Mutating an antibody Fv against bacterial excinuclease ABC subunit C

The starting design was an antibody Fv modelled against a sequence from excinuclease ABC subunit C, a bacterial DNA repair protein.

Starting design: VH: QVQLVQSGAEVKKPGASVKVSCKAFGYTFTSYAIHWVRQAPGQGLEWVGWIYPGRDFTKYAQKFQGRVTMTRDTSISTAYMELSRLRSDDTAVYYCARGDYPYYDGGIAVWGQGTMVTVSS VL: DIQMTQSPSSVSASVGDRVTIACRASQDIDIFLNWYQQRPGKAPQLLIYAASNLRSGVPSRFSGSGSGTDFTLTINSLQPEDFATYYCQQDYNWYVTFGGGTKLEIK

Target: MFFYTYVLLSLKDKRMYTGYTSDLDLRIIQHNKGNVVSTKDRRPLKLIYYEACLSQSSALKREKYLKTTYGKRYLKNRINFEEIITQGKGSC

This is the structural model for those sequences.
Amino acid sequence: MFFYTYVLLSLKDKRMYTGYTSDLDLRIIQHNKGNVVSTKDRRPLKLIYYEACLSQSSALKREKYLKTTYGKRYLKNRINFEEIITQGKGSC
Amino acid sequence: QVQLVQSGAEVKKPGASVKVSCKAFGYTFTSYAIHWVRQAPGQGLEWVGWIYPGRDFTKYAQKFQGRVTMTRDTSISTAYMELSRLRSDDTAVYYCARGDYPYYDGGIAVWGQGTMVTVSS
Amino acid sequence: DIQMTQSPSSVSASVGDRVTIACRASQDIDIFLNWYQQRPGKAPQLLIYAASNLRSGVPSRFSGSGSGTDFTLTINSLQPEDFATYYCQQDYNWYVTFGGGTKLEIK
């Protein structure tokens, strides 16, 4: 069974949200339907990055790292946010 | 490219059921919700419900609870809407439609061509 | 249920006019309101999502504004192709509702 560390981009405030889940698809739907208090007022949220591994503790540890300044810098260097914000309107 | 293709027109008697199909092309079927929206002749748009095909997860408008079932077959990228105990006021064009973004809608952007369902005695 | 009330139900206008269409929600829906154009015999087309965001390929003469309960679609300098029916729609939670529509007719 895979465990997921994931990153959402708020299209409202243009800031990231990092989380952990064992069910990625369901969790993203819950975020966007207003069932997650911490992101309800930040919707809509776009999945922009995830990692999957077979270790729950490793996924939780990775979540903690990606929430740090260093982890956020890693994500900003890896992900083209402008492209993601404009991409996907009528495509993937 | 991205498109939704629906089954053909149906003529039904009151009390019968109808099942409309919606085949998806050009995208990852399991990542986007499919909405069903109907429009009676000369009337406005009415939301029937949605299915999230990746999870077989559904929500229906209160008006249709107990009469509608939305299903899917992920192996052929096809969504279905079945409406039972049909009445004459169920006569409408039924659309399937998809949001612009995976895992949330961003508005309902991709529409099928519509399926006319006529219910008459 | 979140009810969406559109006004007016119809409007007559000339090419070049500015038109505004109102949509009111029965409760606070933040910015979760979308606008659609439907030409006769065609499926609806998305114009604006999240109250004010113009969908790619939609002409800049279309704009949306509002948040909470009161929303407006504005069409500047009407073109012949803009004569259609317009719908608002909320997607605040699990359940979707449409407004009753506004028919824009040529004078």
């Amino acid at each position: 069974m895979f465990f997921y560390t994931y990153v959402l981009l708020s299209l409202k405030d243009k800031r990231m949200y990092t989380g952990y889940t064992s069910d990625l698809d369901l969790r993203i739907i819950q975020h966007n339907k207003g069932n997650v208090v911490s992101t309800k007022d930040r919707r809509p949220l776009k999945l922009i990055y995830y990692e999957a591994c077979l270790s729950q503790s490793s996924a939780l540890k990775r979540e903690k790292y990606l929430k740090t300044t260093y982890g956020k810098r890693y994500l900003k260097n890896r992900i083209n946010f402008e492209e993601i914000i404009t991409q996907g309107k009528g495509s993937c | 490219q991205v498109q939704l293709v629906q089954s053909g027109a149906e003529v039904k008697k009151p009390g019968a059921s109808v099942k409309v199909s919606c085949k998806a092309f050009g995208y990852t079927f399991t990542s986007y919700a499919i909405h069903w929206v109907r429009q009676a002749p000369g009337q406005g748009l009415e939301w029937v419900g949605w299915i999230y095909p990746g999870r077989d997860f559904t929500k229906y408008a209160q008006k249709f609870q107990g009469r509608v079932t939305m299903t899917r077959d992920t192996s052929i990228s096809t969504a279905y809407m079945e409406l039972s105990r049909l009445r004459s006021d169920d006569t409408a064009v039924y659309y399937c439609a998809r949001g612009d973004y995976p895992y949330y809608d961003g508005g309902i952007a991709v529409w099928g061509q519509g399926t006319m369902v006529t219910v008459s005695s | 249920d979140i009810q969406m009330t559109q006004s007016p139900s119809s409007v007559s206008a000339s090419v070049g006019d500015r038109v505004t269409i109102a949509c009111r929600a029965s409760q606070d829906i933040d910015i979760f309101l979308n606008w659609y154009q439907q030409r006769p015999g065609k499926a609806p087309q998305l114009l604006i999502y999240a109250a004010s965001n113009l969908r790619s390929g939609v002409p800049s003469r279309f704009s949306g504004s509002g948040s909470g309960t009161d929303f407006t679609l504005t069409i500047n300098s009407l073109q012949p192709e803009d004569f259609a029916t317009y719908y608002c729609q909320q997607d605040y939670n699990w359940y979707v509702t449409f407004g009753g529509g506004t028919k824009l007719e040529i004078k």

Numbering is sequential along each chain. Every structure and binding effect described here was predicted by computation, not measured.

Heavy-chain CDR-H2 lay along the target stretch from Asp23 to Lys33, much of it helical. CDR-H3 reached from that helix across the target's Leu45–Leu47 strand to its Gly88–Gly90 loop. The light chain met target loop residues including Lys12, Arg43 and Pro44, while light-chain Trp94 rested on target Ile29, Lys33 and Asn35. Each design was compared with the template, meaning the best design up to that point.

1. Heavy-chain Trp50→Phe/Asp100→Glu came with light-chain Tyr49→Phe. Trp50 had rested on target Lys33 and the other two on target Lys89, with Asp100 also hydrogen-bonding to the Gly90 backbone. The set was computed to be unfavorable and was dropped. No reliable pose emerged to show why.

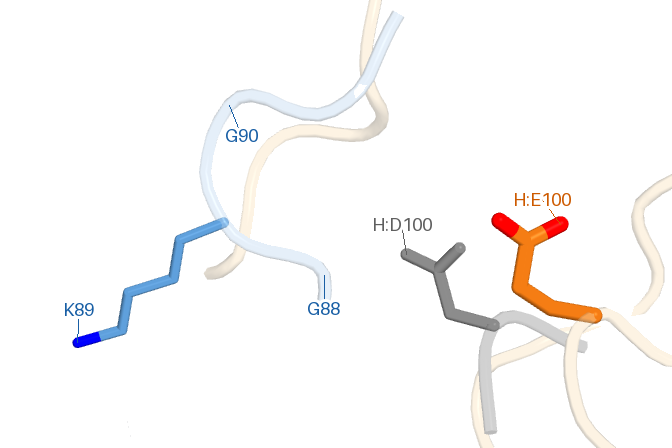
Heavy-chain Asp100→Glu near target Gly88, Lys89 and Gly90, with the old side chain gray, the new one orange and the target blue. Dashes in these pictures mark polar contacts in a single prediction; the text follows the consensus of the predictions, so the two can differ.

2. Heavy-chain Pro102→Ile was paired with light-chain Arg55→Gln. The proline had made no consistent contact, and the arginine had grazed target Gly90. This was a predicted gain and became the template. In a shifted pose, Ile102 packed against target Asp25, Ile28, Ile29 and Leu47 and formed a backbone hydrogen bond with Leu47, while Gln55 stayed clear. Isoleucine offers a branched hydrophobic side chain and the backbone NH that proline lacks, a plausible explanation, although the mutations were not separated.

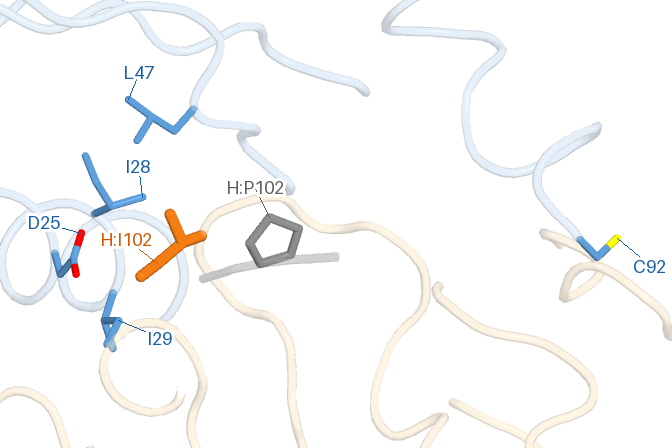
Heavy-chain Pro102→Ile with target Asp25, Ile28, Ile29 and Leu47.

3. Heavy-chain Asp56→Gly/Tyr101→Ile replaced a noncontacting aspartate and a tyrosine that now lay on target Lys33, its backbone hydrogen-bonded to target Asn32. The modelled interaction got weaker, so the template stayed. Ile101 only brushed target Ile29 and Lys33. The lost contacts may have mattered, or glycine may have loosened CDR-H2.

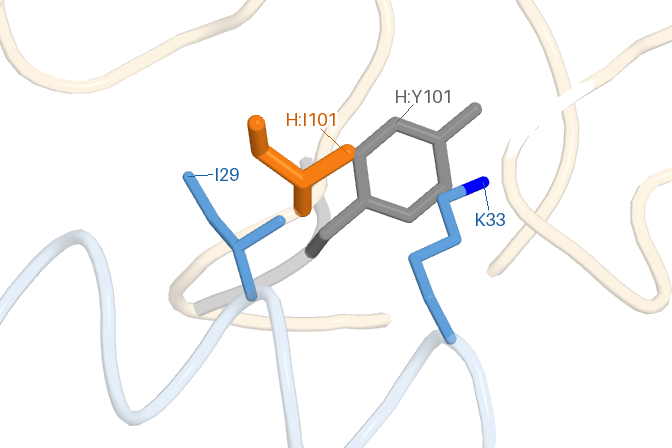
Heavy-chain Tyr101→Ile beside target Ile29 and Lys33.

4. Heavy-chain Gly99→Thr/Tyr101→Phe accompanied light-chain Tyr92→Ser. Gly99 had no steady partner, Tyr101 had met target Asn32 and Lys33, and the Tyr92 backbone had bonded to target Arg43. A large predicted loss ruled the set out. Ser92 kept its bond, but Phe101 moved to target Leu11, Lys46 and Lys89. Replacing a flexible glycine possibly reshaped CDR-H3.

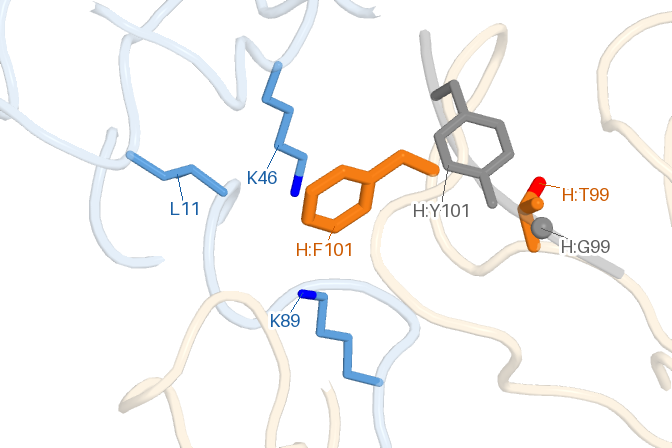
Heavy-chain Gly99→Thr/Tyr101→Phe with target Leu11, Lys46 and Lys89, the old binder overlaid on the new pose.

5. Heavy-chain Tyr101→Ile/Asp105→Thr was combined with light-chain Phe32→Leu. On the target, Tyr101 had engaged Asn32 and Lys33, Asp105 had skimmed Lys46 and Gln87, and Phe32 had covered Arg43 and Pro44. The result was a better predicted binder and the new template. Thr105 hydrogen-bonded to target Lys33, Leu32 kept both partners, and Ile101 grazed target Lys46. As the pose shifted, heavy-chain Arg55 gained a salt bridge to target Asp25, and heavy-chain Tyr103 settled on target Leu24 and Asp25. The new polar contacts may have helped. Tyr101→Ile had also appeared in design 3, so its companions evidently mattered.

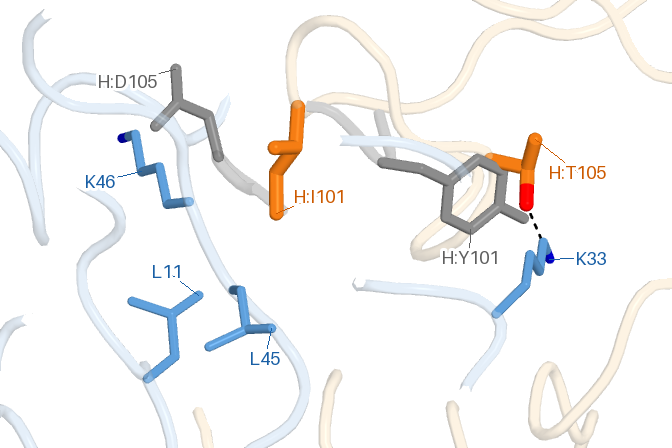
Heavy-chain Tyr101→Ile/Asp105→Thr with target Leu11, Lys33, Leu45 and Lys46, the old binder overlaid on the new pose.

6. Light-chain Asp30→Ser removed a carboxylate that paired with target Lys12 but sat near target Asp41. Predicted binding was about level, and the template stood. Ser30 hydrogen-bonded to Lys12, so losing a salt bridge may have been balanced by relieving repulsion.

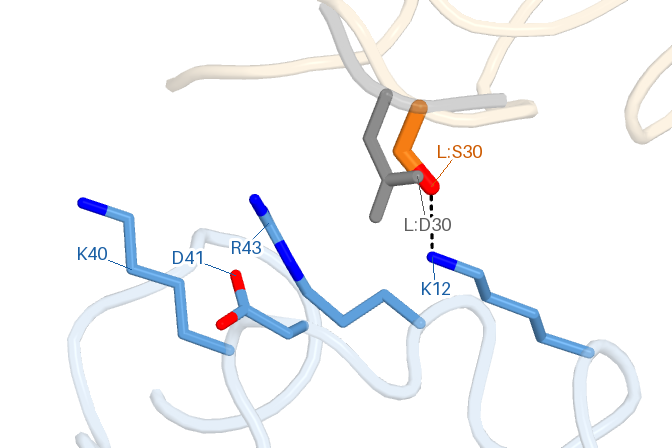
Light-chain Asp30→Ser among target Lys12, Lys40, Asp41 and Arg43.

7. Light-chain Tyr92→Ser, alone, removed a ring that lay against target Arg43. It was computed to be roughly neutral and was not kept. The backbone hydrogen bond to Arg43 survived, suggesting that the ring was dispensable and that design 4 had suffered mainly from its heavy-chain mutations.

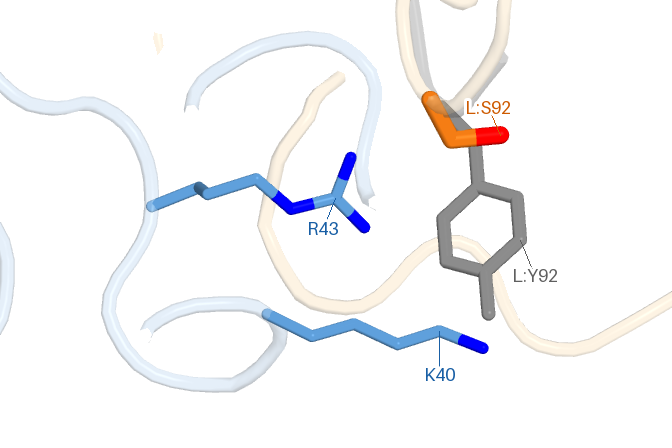
Light-chain Tyr92→Ser near target Lys40 and Arg43.

8. Light-chain Leu32→Tyr/Trp94→Leu altered two patches: Leu32 had covered target Arg43 and Pro44, and Trp94 had spanned target Ile29, Lys33 and Asn35. This far poorer predicted binder was discarded. It had no dependable pose, but leucine probably could not replace the broad indole surface, and tyrosine may have crowded position 32.

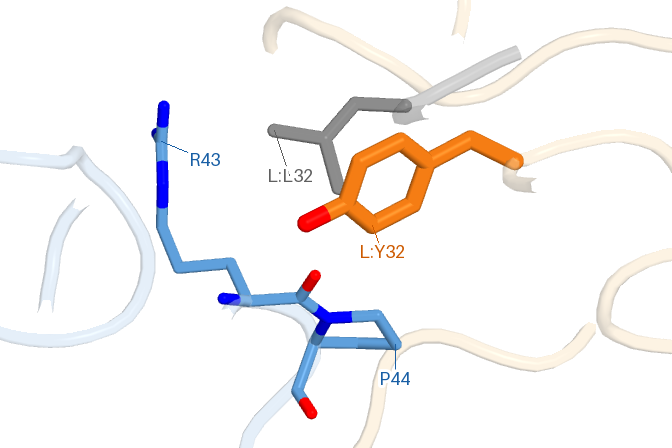
Light-chain Leu32→Tyr beside target Arg43 and Pro44.

9. Light-chain Leu32→Phe/Gln55→Arg restored two starting residues. Leu32 had sat on target Arg43 and Pro44, and Gln55 had just reached target Lys89. The modelled interaction got much weaker, and the template was retained. Phe32 touched the same partners, while Arg55 brushed target Gly90 and Cys92 in a shifted pose. These contacts hardly explain the loss, but at least one of the earlier light-chain mutations apparently mattered.

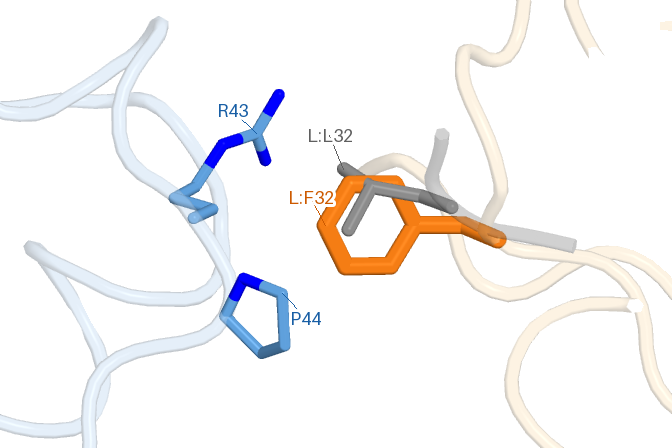
Light-chain Leu32→Phe beside target Arg43 and Pro44.

10. Heavy-chain Trp50→Gln and light-chain Tyr49→Thr replaced aromatics that lightly touched the target, the first at Ile29 and Lys33, the second at Leu11 and Lys89. The pair was a predicted loss and was set aside. Neither new residue held a contact, and heavy-chain Thr105 lost its hydrogen bond to target Lys33. One or both rings may have supported neighboring loops.

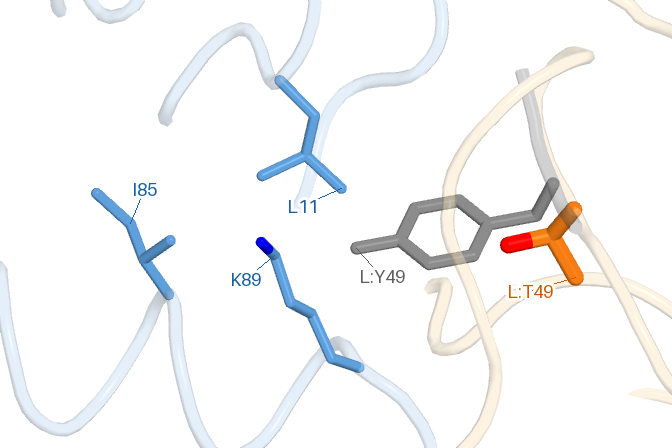
Light-chain Tyr49→Thr with target Leu11, Ile85 and Lys89.

11. Heavy-chain Tyr52→Asn changed a residue that hydrogen-bonded to target Asp25 and packed against it and Ile29. The mutation was computed to be strongly unfavorable and was rejected. No trustworthy pose remained. Asparagine was probably too short to supply both the ring's packing and the hydroxyl's reach.

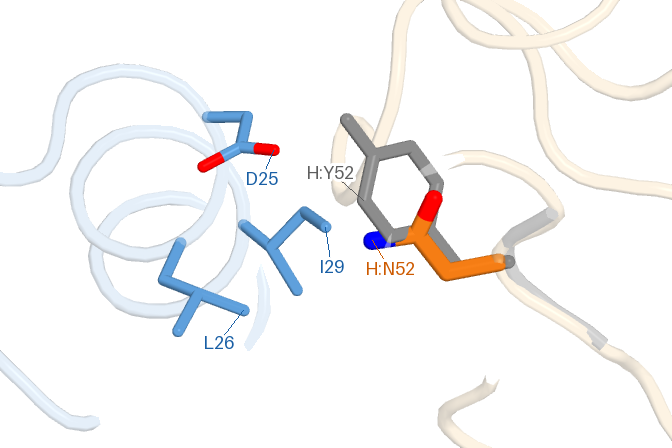
Heavy-chain Tyr52→Asn overlaid on the earlier pose, with target Asp25, Leu26 and Ile29.

12. Heavy-chain Tyr104→Thr came with light-chain Leu54→Tyr. Tyr104 had leaned on target Asn32 and Pro44, whereas Leu54 had no regular contact. The modelled interaction hardly changed in strength, and neither mutation was adopted. Thr104 grazed target Lys46, and Tyr54 grazed target Gly88 to Gly90. New packing by heavy-chain Ile101 and Ile102 on the helix may have compensated for the missing ring.

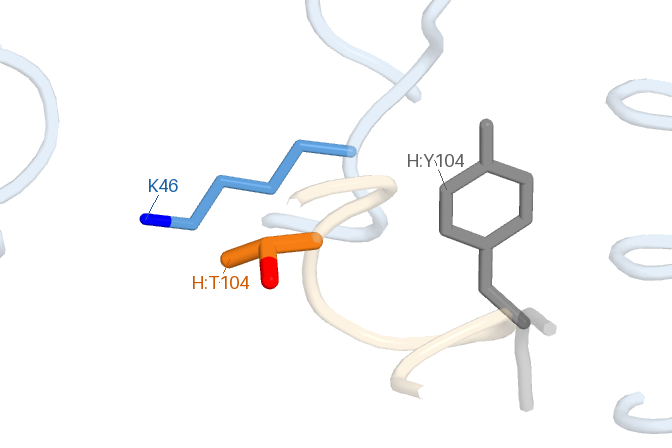
Heavy-chain Tyr104→Thr near target Lys46, the old binder overlaid on the new pose.

13. Heavy-chain Thr105→Val removed the hydroxyl from a residue hydrogen-bonded to target Lys33. Predicted binding stayed similar, leaving the template in place. Val105 packed on target Asn32 and Pro44 instead, suggesting that repacking could substitute for the hydrogen bond.

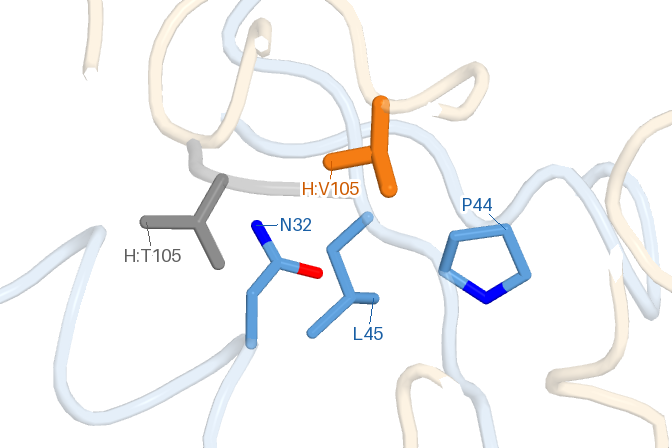
Heavy-chain Thr105→Val with target Asn32, Pro44 and Leu45, the old binder overlaid on the new pose.

14. Light-chain Tyr49→Asp put a charge where a framework ring had skimmed target Leu11 and Lys89. The computed effect was negligible, and the mutation was not carried forward. Asp49 found no steady partner, although light-chain Asp91 gained a salt bridge to target Lys33. This tolerance hints that design 10 had suffered more from losing heavy-chain Trp50.

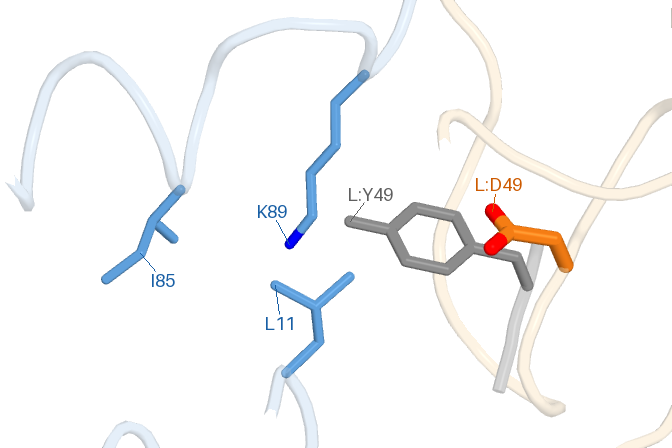
Light-chain Tyr49→Asp with target Leu11, Ile85 and Lys89.

15. Heavy-chain Arg55→Asp reversed a charge that bridged target Asp23 and Asp25. The predicted loss was large, so arginine stayed. The variant could not be placed reliably, probably because two attractions had turned into repulsion among three carboxylates.

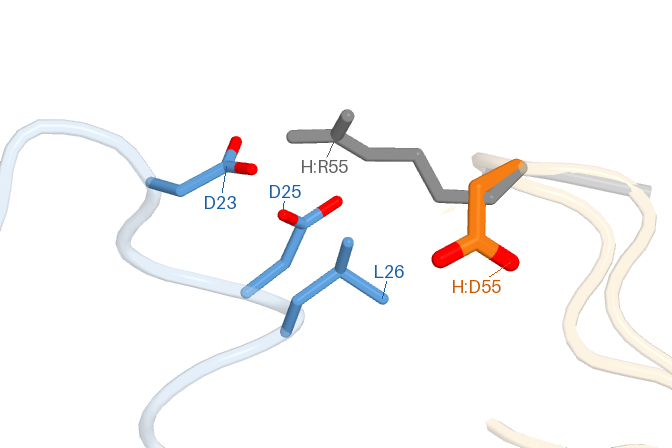
Heavy-chain Arg55→Asp overlaid on the earlier pose, with target Asp23, Asp25 and Leu26.

16. Heavy-chain Tyr52→Gly was joined by light-chain Asp30→Leu. The tyrosine had held target Asp25 and Ile29, and the aspartate had paired with target Lys12. The design was a much poorer predicted binder and was dropped. Gly52 lost contact, Leu30 merely brushed target Lys40, Asp41 and Arg43, and heavy-chain Arg55 lost its bridge to target Asp25. Designs 6 and 11 point to the missing tyrosine as the likelier cause.

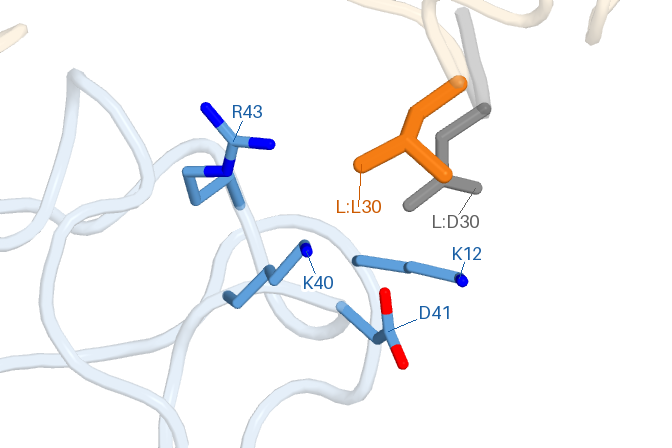
Light-chain Asp30→Leu among target Lys12, Lys40, Asp41 and Arg43.

17. Heavy-chain Ala33→Leu enlarged a CDR-H1 residue with no steady target contact. The modelled interaction got stronger, making this the template. Leu33 also stayed off the target, but heavy-chain Ile101 now packed against target Ile29 and Asn32 and made a backbone hydrogen bond to Asn32, while heavy-chain Tyr103 left target Leu24, Asp25 and Ile28. The added bulk may have steadied CDR-H3. Similar shifts occurred in neutral designs, however, so the contacts explain the gain only partly.

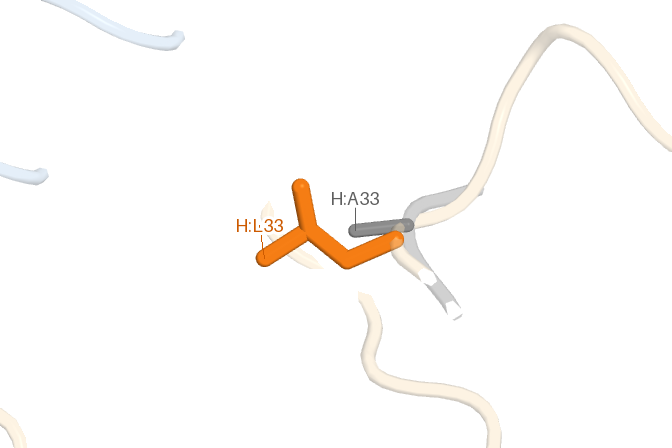
Heavy-chain Ala33→Leu, with no target residue close enough to draw.

Design 17 was the best overall, a far better predicted binder than the start, with a confidently modelled interface. It carried heavy-chain Ala33→Leu/Tyr101→Ile/Pro102→Ile/Asp105→Thr and light-chain Phe32→Leu/Arg55→Gln.

Final design: VH: QVQLVQSGAEVKKPGASVKVSCKAFGYTFTSYLIHWVRQAPGQGLEWVGWIYPGRDFTKYAQKFQGRVTMTRDTSISTAYMELSRLRSDDTAVYYCARGDIIYYTGGIAVWGQGTMVTVSS VL: DIQMTQSPSSVSASVGDRVTIACRASQDIDILLNWYQQRPGKAPQLLIYAASNLQSGVPSRFSGSGSGTDFTLTINSLQPEDFATYYCQQDYNWYVTFGGGTKLEIK

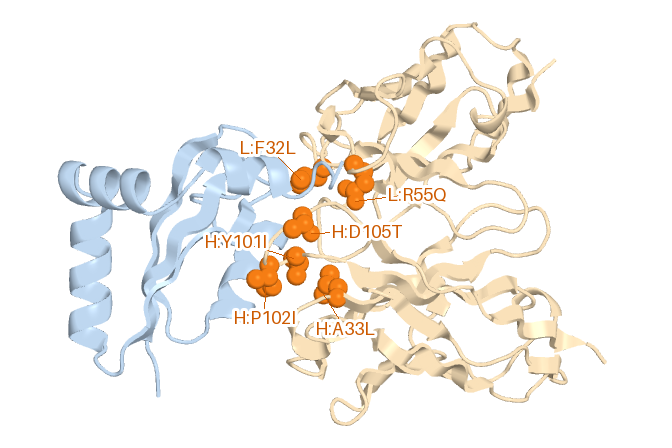
The final complex, with the target pale blue, the binder pale orange and side chains that differ from the start as orange spheres.

On the heavy chain, the predictions favored a positive Arg55 facing target Asp23 and Asp25, and Tyr52 for both packing and hydrogen bonding on the helix. They also favored designs with branched hydrophobic residues at 101 and 102, the latter pairing its backbone with target Leu47, and with leucine at the noncontacting position 33. On the light chain, they favored Leu32 over target Arg43 and Pro44, neutral Gln55, and the broad Trp94 across target Ile29, Lys33 and Asn35, although these were tested only in combinations.

Light-chain positions 30, 49 and 92 and heavy-chain positions 104 and 105 each accepted a substitution with little predicted effect. The computed results argued against an acid at heavy-chain 55 or a small residue at heavy-chain 52 and, less directly, against an aromatic at light-chain 32 or replacing heavy-chain Trp50, heavy-chain Gly99 or light-chain Trp94.